The binder covers a mostly helical face of the bacterial toxin ParE1/3/4, together with the strand at the start of its chain. This surface mixes hydrophobic side chains with charged and polar ones.

Target: MQVKWLKKALQNLDAEAEYIAEKDPAAARTVVQRIVNSISLLPETPTLGRPGRIPGTRELIVVDTRYIVPYRVRPRLRRIEILRIFHSSRRPPNRW

Starting nanobody: EVQLVESGGGLVQAGGSLRLSCVASGIDFFRRRKAWYRQPPGNERDWVATIGRWIDHYADSVKGRFTVSRDNAKNTLYLQMNSLEPEDTATYYCWDIKKEIWGQGTLVTVSS

Co-folded model of the target and the binder:
């Protein structure tokens, strides 16, 4: 299975990292690495995330961060689609 | 206004190499947050690689074969593509993550 980062997910990661980096560049790097590393586990274990709030999705909780990664498993396409990255204190959108 | 222009595509035999360039013009090149995408014939655009401020990361299908780099003095991103396979045939696009701007694309054709 291959991981596909959707455009919004790349934008989310970039915006969150930039926000953190304004005050603490080392923390921004650490958070980015943890998010990317956690996502890299999904090809081997697509069910690692919990069932998502939006039907047909799952949510990966990124350990030691406050970030959540909604994703979708597309078995016929052999893909895992990274839909968003958001802070756990925010409401997810009604749809992706 | 930011503009992105890709170049360096062409016809290459399997096992060959190409280096793509993405030249950025405008005020936002300092952000340096770009991605490479590719669109195989008849398919949707797929993510290839991201050049980031902190880490670079790659699609599984290109890891170990493709490398991103940048030249800040020239406002240019590069995609070095090695060990090319026919499945790498696509139009390659540079995408500015923050401004949501695409280049016009450069065609790479890998023949057997």
């Amino acid at each position: 299975m291959q991981v596909k980062w959707l455009k919004k997910a790349l934008q989310n990661l970039d915006a969150e990292a930039e926000y953190i980096a304004e005050k603490d560049p080392a923390a921004a790097r650490t958070v980015v690495q943890r998010i990317v590393n956690s996502i890299s586990l999904l090809p081997e274990t697509p069910t690692l995330g919990r069932p998502g709030r939006i039907p047909g999705t799952r949510e990966l909780i990124v350990v030691d961060t406050r970030y959540i990664v909604p994703y979708r498993v597309r078995p016929r396409l052999r893909r895992i689609e990274i839909l968003r990255i958001f802070h756990s204190s925010r409401r997810p959108p009604n749809r992706w | 206004e930011v503009q992105l222009v890709e170049s360096g595509g062409g016809l290459v035999q399997a096992g060959g190499s190409l280096r793509l360039s993405c030249v950025a013009s405008g005020i936002d090149f300092f952000r340096r947050r770009k991605a490479w995408y590719r669109q195989p014939p008849g398919n949707e655009r797929d993510w290839v690689a991201t050049i980031g401020r902190w880490i670079d990361h790659y699609a599984d299908s290109v890891k170990g074969r493709f490398t991103v780099s940048r030249d800040n003095a020239k406002n240019t991103l590069y995609l070095q593509m090695n060990s090319l396979e026919p499945e790498d045939t696509a139009t390659y696009y540079c995408w500015d993550i923050k401004k949501e701007i695409w280049g016009q694309g450069t065609l790479v054709t890998v023949s057997s």

Residues are numbered sequentially along each chain, not by an antibody scheme. All structures here come from modelling, and their effects on binding are predictions rather than measurements. Each design makes replacements in the baseline, the best binder so far.

## Design 1: position 97

The replacement is I to T at position 97, in CDR3. The isoleucine packs against target Q11 and D14, and its backbone hydrogen-bonds to Q11. The change is predicted to be damaging. The variant cannot be placed reliably, so we can only suspect that smaller, polar threonine offers too little packing surface.

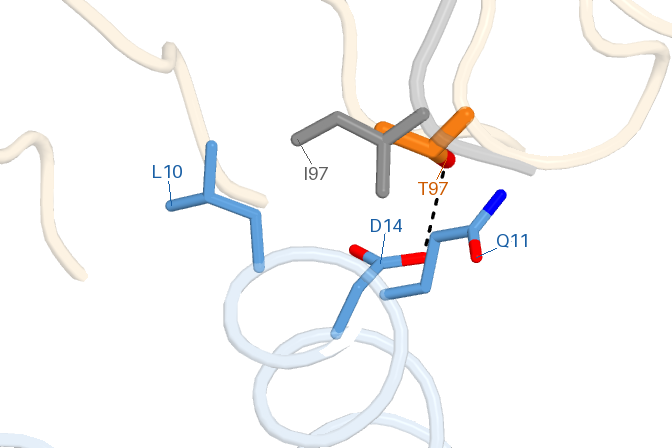
I to T at position 97 near target L10, Q11 and D14, with the old side chain gray, the new one orange and target residues blue. These views use one predicted model apiece and draw its polar contacts as dashes; the discussion ignores those that don't recur across predictions.

## Design 2: positions 33 and 97

R to Y at position 33, in CDR1, accompanies I to L at position 97. The arginine forms salt bridges with target D14 and E18, while the isoleucine lies against Q11 and D14. The pair scores below the baseline. With no trustworthy pose, neither replacement can be singled out.

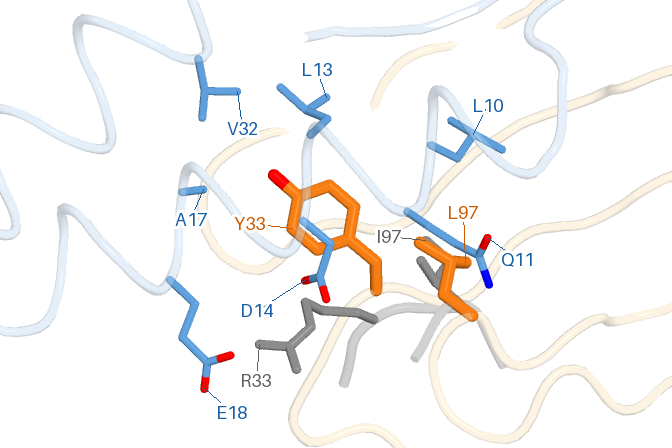
R to Y at position 33 and I to L at position 97, near target Q11, D14 and E18.

## Design 3: position 31

R to G at position 31 removes a CDR1 side chain that pairs with target E18. This is predicted to be neutral, and is not kept. Glycine makes no lasting contact, suggesting that this salt bridge contributes little.

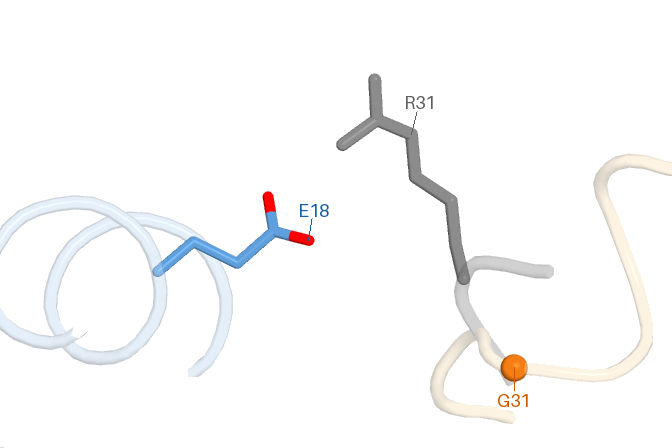
R to G at position 31, with target E18.

## Design 4: positions 97 and 100

I to T at position 97 returns, with E to T at position 100. Both original CDR3 residues pack against and hydrogen-bond to target Q11. The combination is computed to be unfavorable, and its docking is uncertain. Since T97 is already damaging alone, we learn little about position 100.

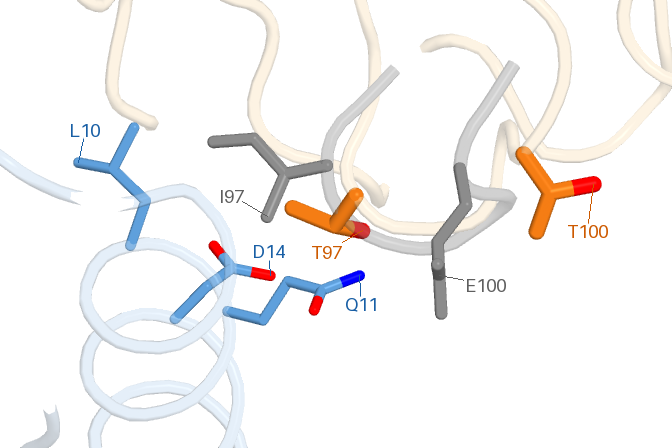
I to T at position 97 and E to T at position 100, overlaid on the earlier pose with target L10, Q11 and D14.

## Design 5: position 31

R to K at position 31 retains the charge that pairs with target E18. The replacement is predicted to be tolerated, without gain, so the baseline stands. Lysine does not settle against the target, and binder R33 now packs on E18. Position 31 again looks dispensable.

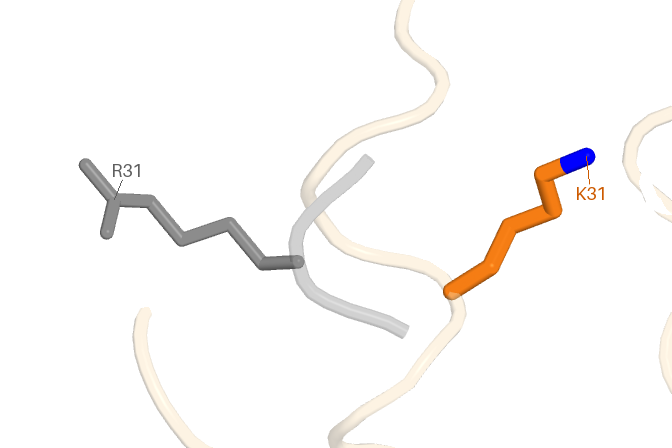
R to K at position 31, with the old binder overlaid on the new pose and no target residue near enough to draw.

## Design 6: position 57

H to L at position 57 alters a CDR2 residue resting on target W5 and V36. The modelled interface improves greatly, and this becomes the baseline. Leucine keeps the same partners and probably suits their nonpolar surface better than polar histidine. Binder D60 also reaches target Q2, while binder E44 loses its salt bridges to target K4 and R79.

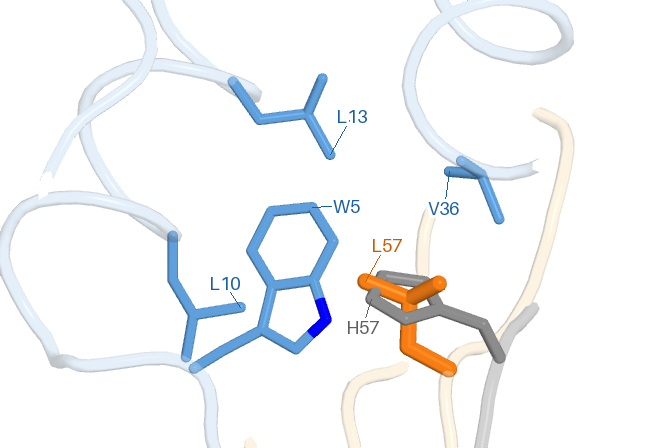
H to L at position 57, among target W5, L10, L13 and V36.

## Design 7: positions 57 and 100

L to K at position 57 comes with E to D at position 100. The leucine covers target W5 and V36, and the glutamate hydrogen-bonds to target Q11. This design scores far below the baseline and yields no dependable pose. A charge on a hydrophobic patch and a shortened reach toward Q11 could each be responsible.

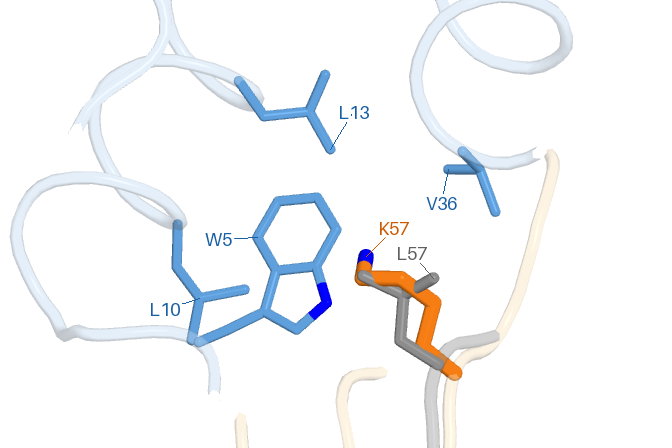
L to K at position 57, among target W5, L10, L13 and V36.

## Design 8: position 55

I to L at position 55 rearranges a CDR2 side chain touching target V32, Q33 and V36. It is predicted to be deleterious. Leucine keeps the valines but loses Q33. The two residues are isomers, so shape probably matters here beyond hydrophobicity.

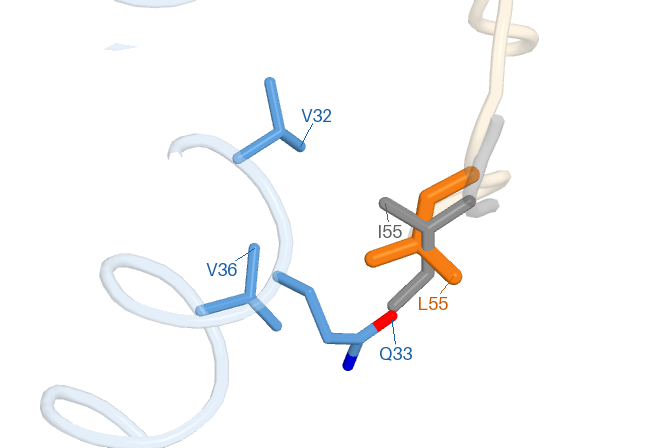
I to L at position 55, beside target V32, Q33 and V36.

## Design 9: positions 33 and 98

R to S at position 33 is paired with K to R at position 98. The arginine bridges target D14 and E18, whereas the CDR3 lysine only grazes E18. Together they are predicted to be advantageous, and both are carried forward. S33 hydrogen-bonds to D14, R98 forms a salt bridge with it and bonds to its backbone, and binder R53 pairs with E18. The small serine may leave room for this arrangement.

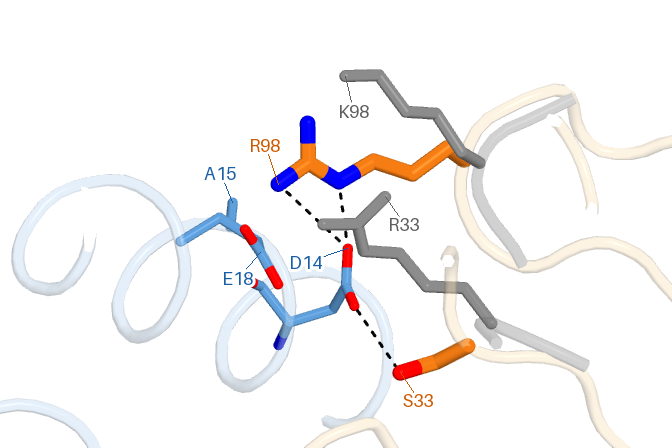
R to S at position 33 and K to R at position 98, near target D14, A15 and E18.

## Design 10: position 52

G to T at position 52 adds a side chain where CDR2 has no stable target contact. The result scores above the baseline and replaces it. Threonine makes no regular contact either, but binder W54 gains packing on target E18 and a backbone hydrogen bond to target R29. The benefit may be indirect, through the shape of the loop.

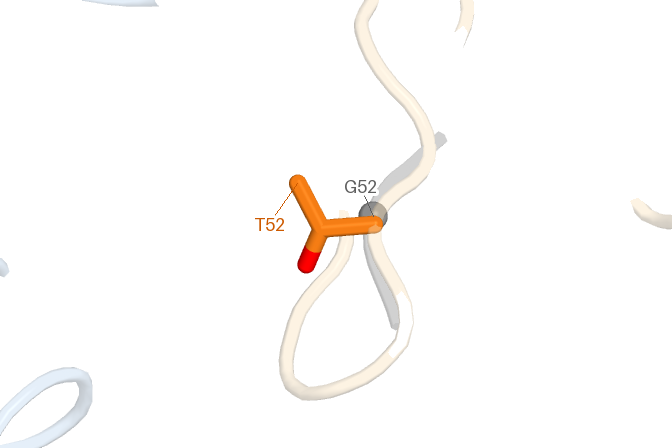
G to T at position 52, with no target residue near enough to draw.

## Design 11: positions 55 and 57

I to N at position 55 joins L to Y at position 57. Between them, the old residues cover target W5, V32 and V36. The modelled interface deteriorates. The binder shifts, with N55 on target R29 and V32, and Y57 on L13, V32 and V36, away from W5. Added polarity or bulk may disturb the hydrophobic fit.

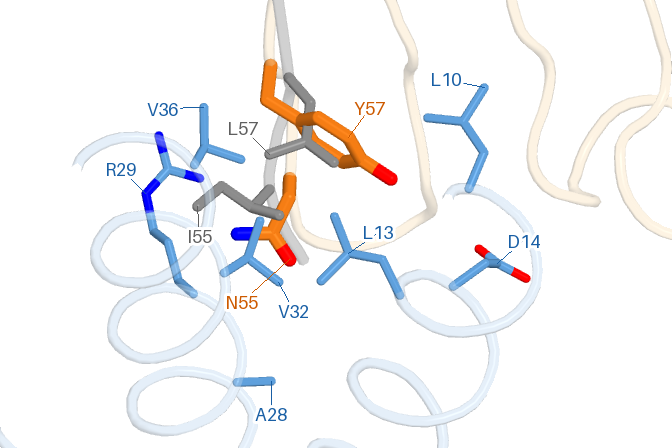
I to N at position 55 and L to Y at position 57 near target L13, R29, V32 and V36, with the old binder overlaid on the new pose.

## Design 12: position 100

E to I at position 100 changes a residue that packs on and hydrogen-bonds to target Q11. It is predicted to be severely damaging. Isoleucine cannot form that bond and loses steady contact altogether, implying that a polar partner for Q11 matters.

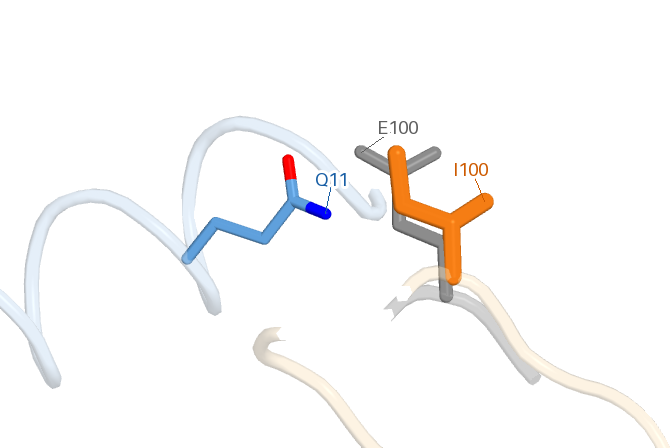
E to I at position 100, with target Q11.

## Design 13: position 33

S to R at position 33 restores the starting residue, where serine now hydrogen-bonds to target D14. The reversal is computed to be unfavorable, even though arginine forms a salt bridge with D14. With binder R98 already there, another large cation may crowd the site.

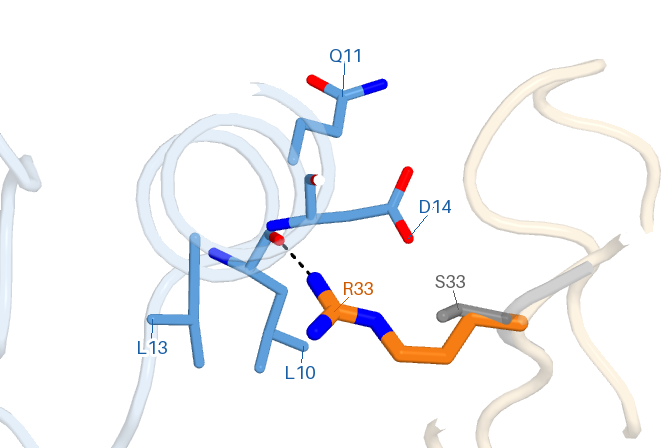
S to R at position 33, near target L10, Q11, L13 and D14.

## Design 14: positions 50 and 98

T to D at position 50, in CDR2, comes with R to K at position 98. The threonine packs on target L10, and the arginine pairs with target D14. This combination is predicted to be deleterious. D50 still touches L10, while K98 switches to target E18. Placing a charge against leucine is a plausible cost, though the replacements are not separated.

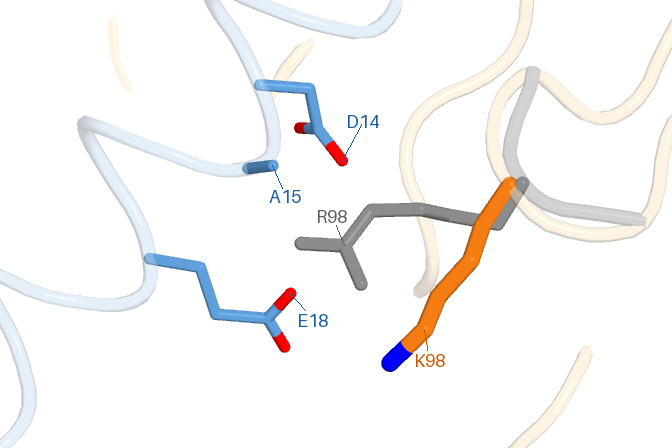
R to K at position 98, near target D14, A15 and E18.

## Design 15: positions 57 and 100

L to T at position 57 is combined with E to D at position 100. The old residues contact target W5 and V36, and target Q11, respectively. The modelled interface deteriorates sharply. T57 retains only V36, and D100 leaves Q11 for a salt bridge with target K7. That new pairing apparently cannot offset what the shorter side chains give up.

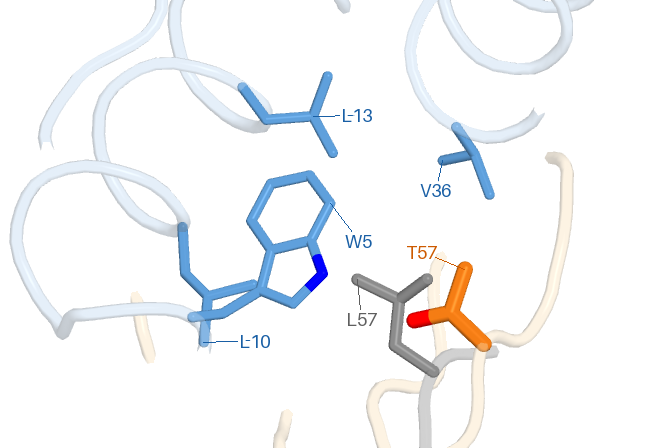
L to T at position 57, among target W5, L10, L13 and V36.

## Design 16: position 98

R to Y at position 98 removes the charge paired with target D14. The change is predicted to be neutral, and R98 stays. Tyrosine merely brushes D14, but binder R32 and R31 form salt bridges with target D14 and E18, respectively. These arginines seem able to compensate.

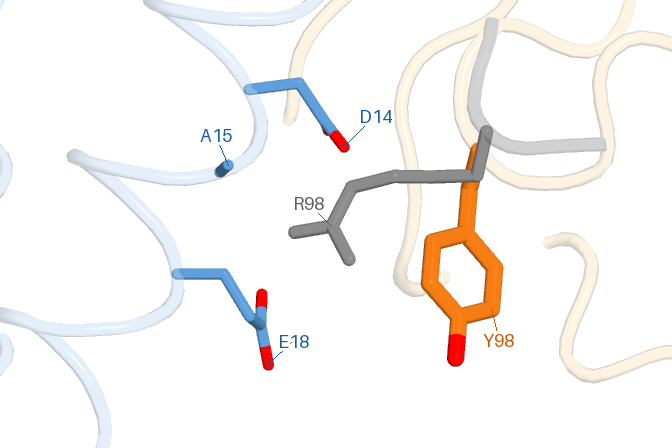
R to Y at position 98, near target D14, A15 and E18.

## Design 17: position 97

I to F at position 97 enlarges a residue now packed on target L10 and Q11. It scores below the baseline. Phenylalanine keeps those contacts and adds target D14, but binder E100 loses its bond to Q11 and binder W102 leaves target K7. The ring may displace its neighbors.

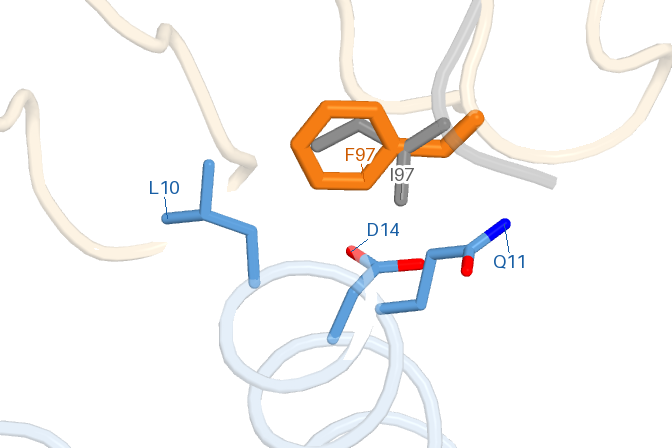
I to F at position 97, near target L10, Q11 and D14.

## Design 18: positions 55 and 97

I to F at position 55 accompanies I to L at position 97. The first isoleucine touches target V32 and V36, the second target L10 and Q11. The pair is predicted to be beneficial, and both are kept. F55 lies against target L13, D14 and V32, while L97 preserves the old contacts. Binder W54 gains a hydrogen bond to target E18 but leaves target A28 and V32. The F55 ring may fill the space between the helices better, although neither replacement is tested alone.

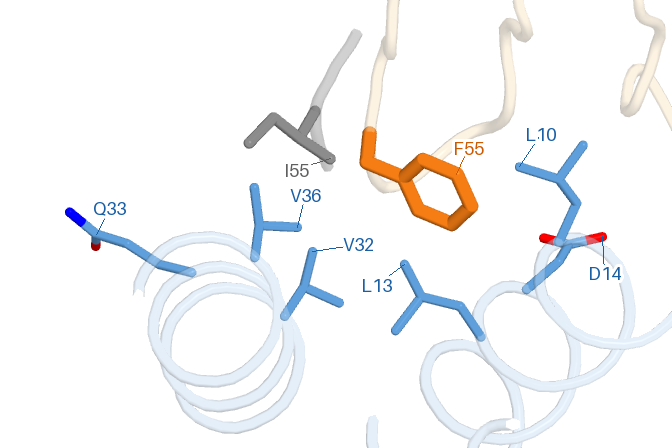
I to F at position 55, near target L13, D14, V32 and V36.

## What this target wants

Design 18 is the best overall, scoring far above the start with a confidently modelled interface. It carries S33, T52, F55, L57, L97 and R98.

Final nanobody: EVQLVESGGGLVQAGGSLRLSCVASGIDFFRRSKAWYRQPPGNERDWVATITRWFDLYADSVKGRFTVSRDNAKNTLYLQMNSLEPEDTATYYCWDLRKEIWGQGTLVTVSS

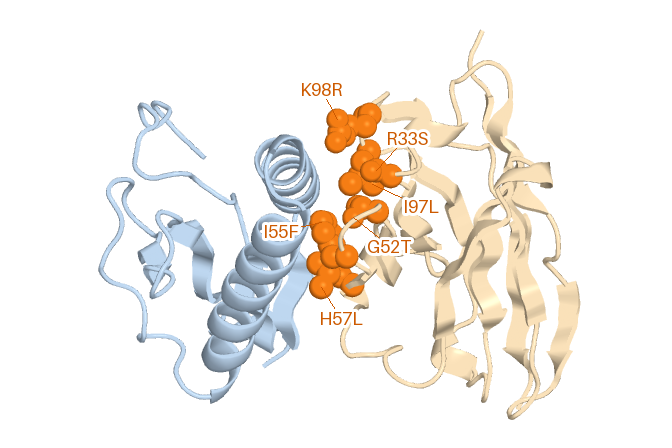
The final complex, with the target pale blue, the binder pale orange and side chains that differ from the start as orange spheres.

The predictions favor a hydrophobic center: leucine at binder position 57 over target W5 and V36, and phenylalanine at 55 against target L13 and V32, together with a medium aliphatic residue at 97 beside target L10 and Q11. Binder Y37, W47, W54, W95 and W102 supply aromatic packing throughout, but their importance is untested.

Around this center, the predictions favor glutamate at 100 for target Q11, serine at 33 for target D14, and threonine over glycine at 52. Binder arginines meet target D14 and E18, though R31 and R98 each appear replaceable.

They disfavor taking glutamate from 100, threonine or phenylalanine at 97, leucine at 55, and arginine at 33 alongside R98. Polar or charged replacements for binder T50, I55 and L57 also fare poorly, although only paired changes test them.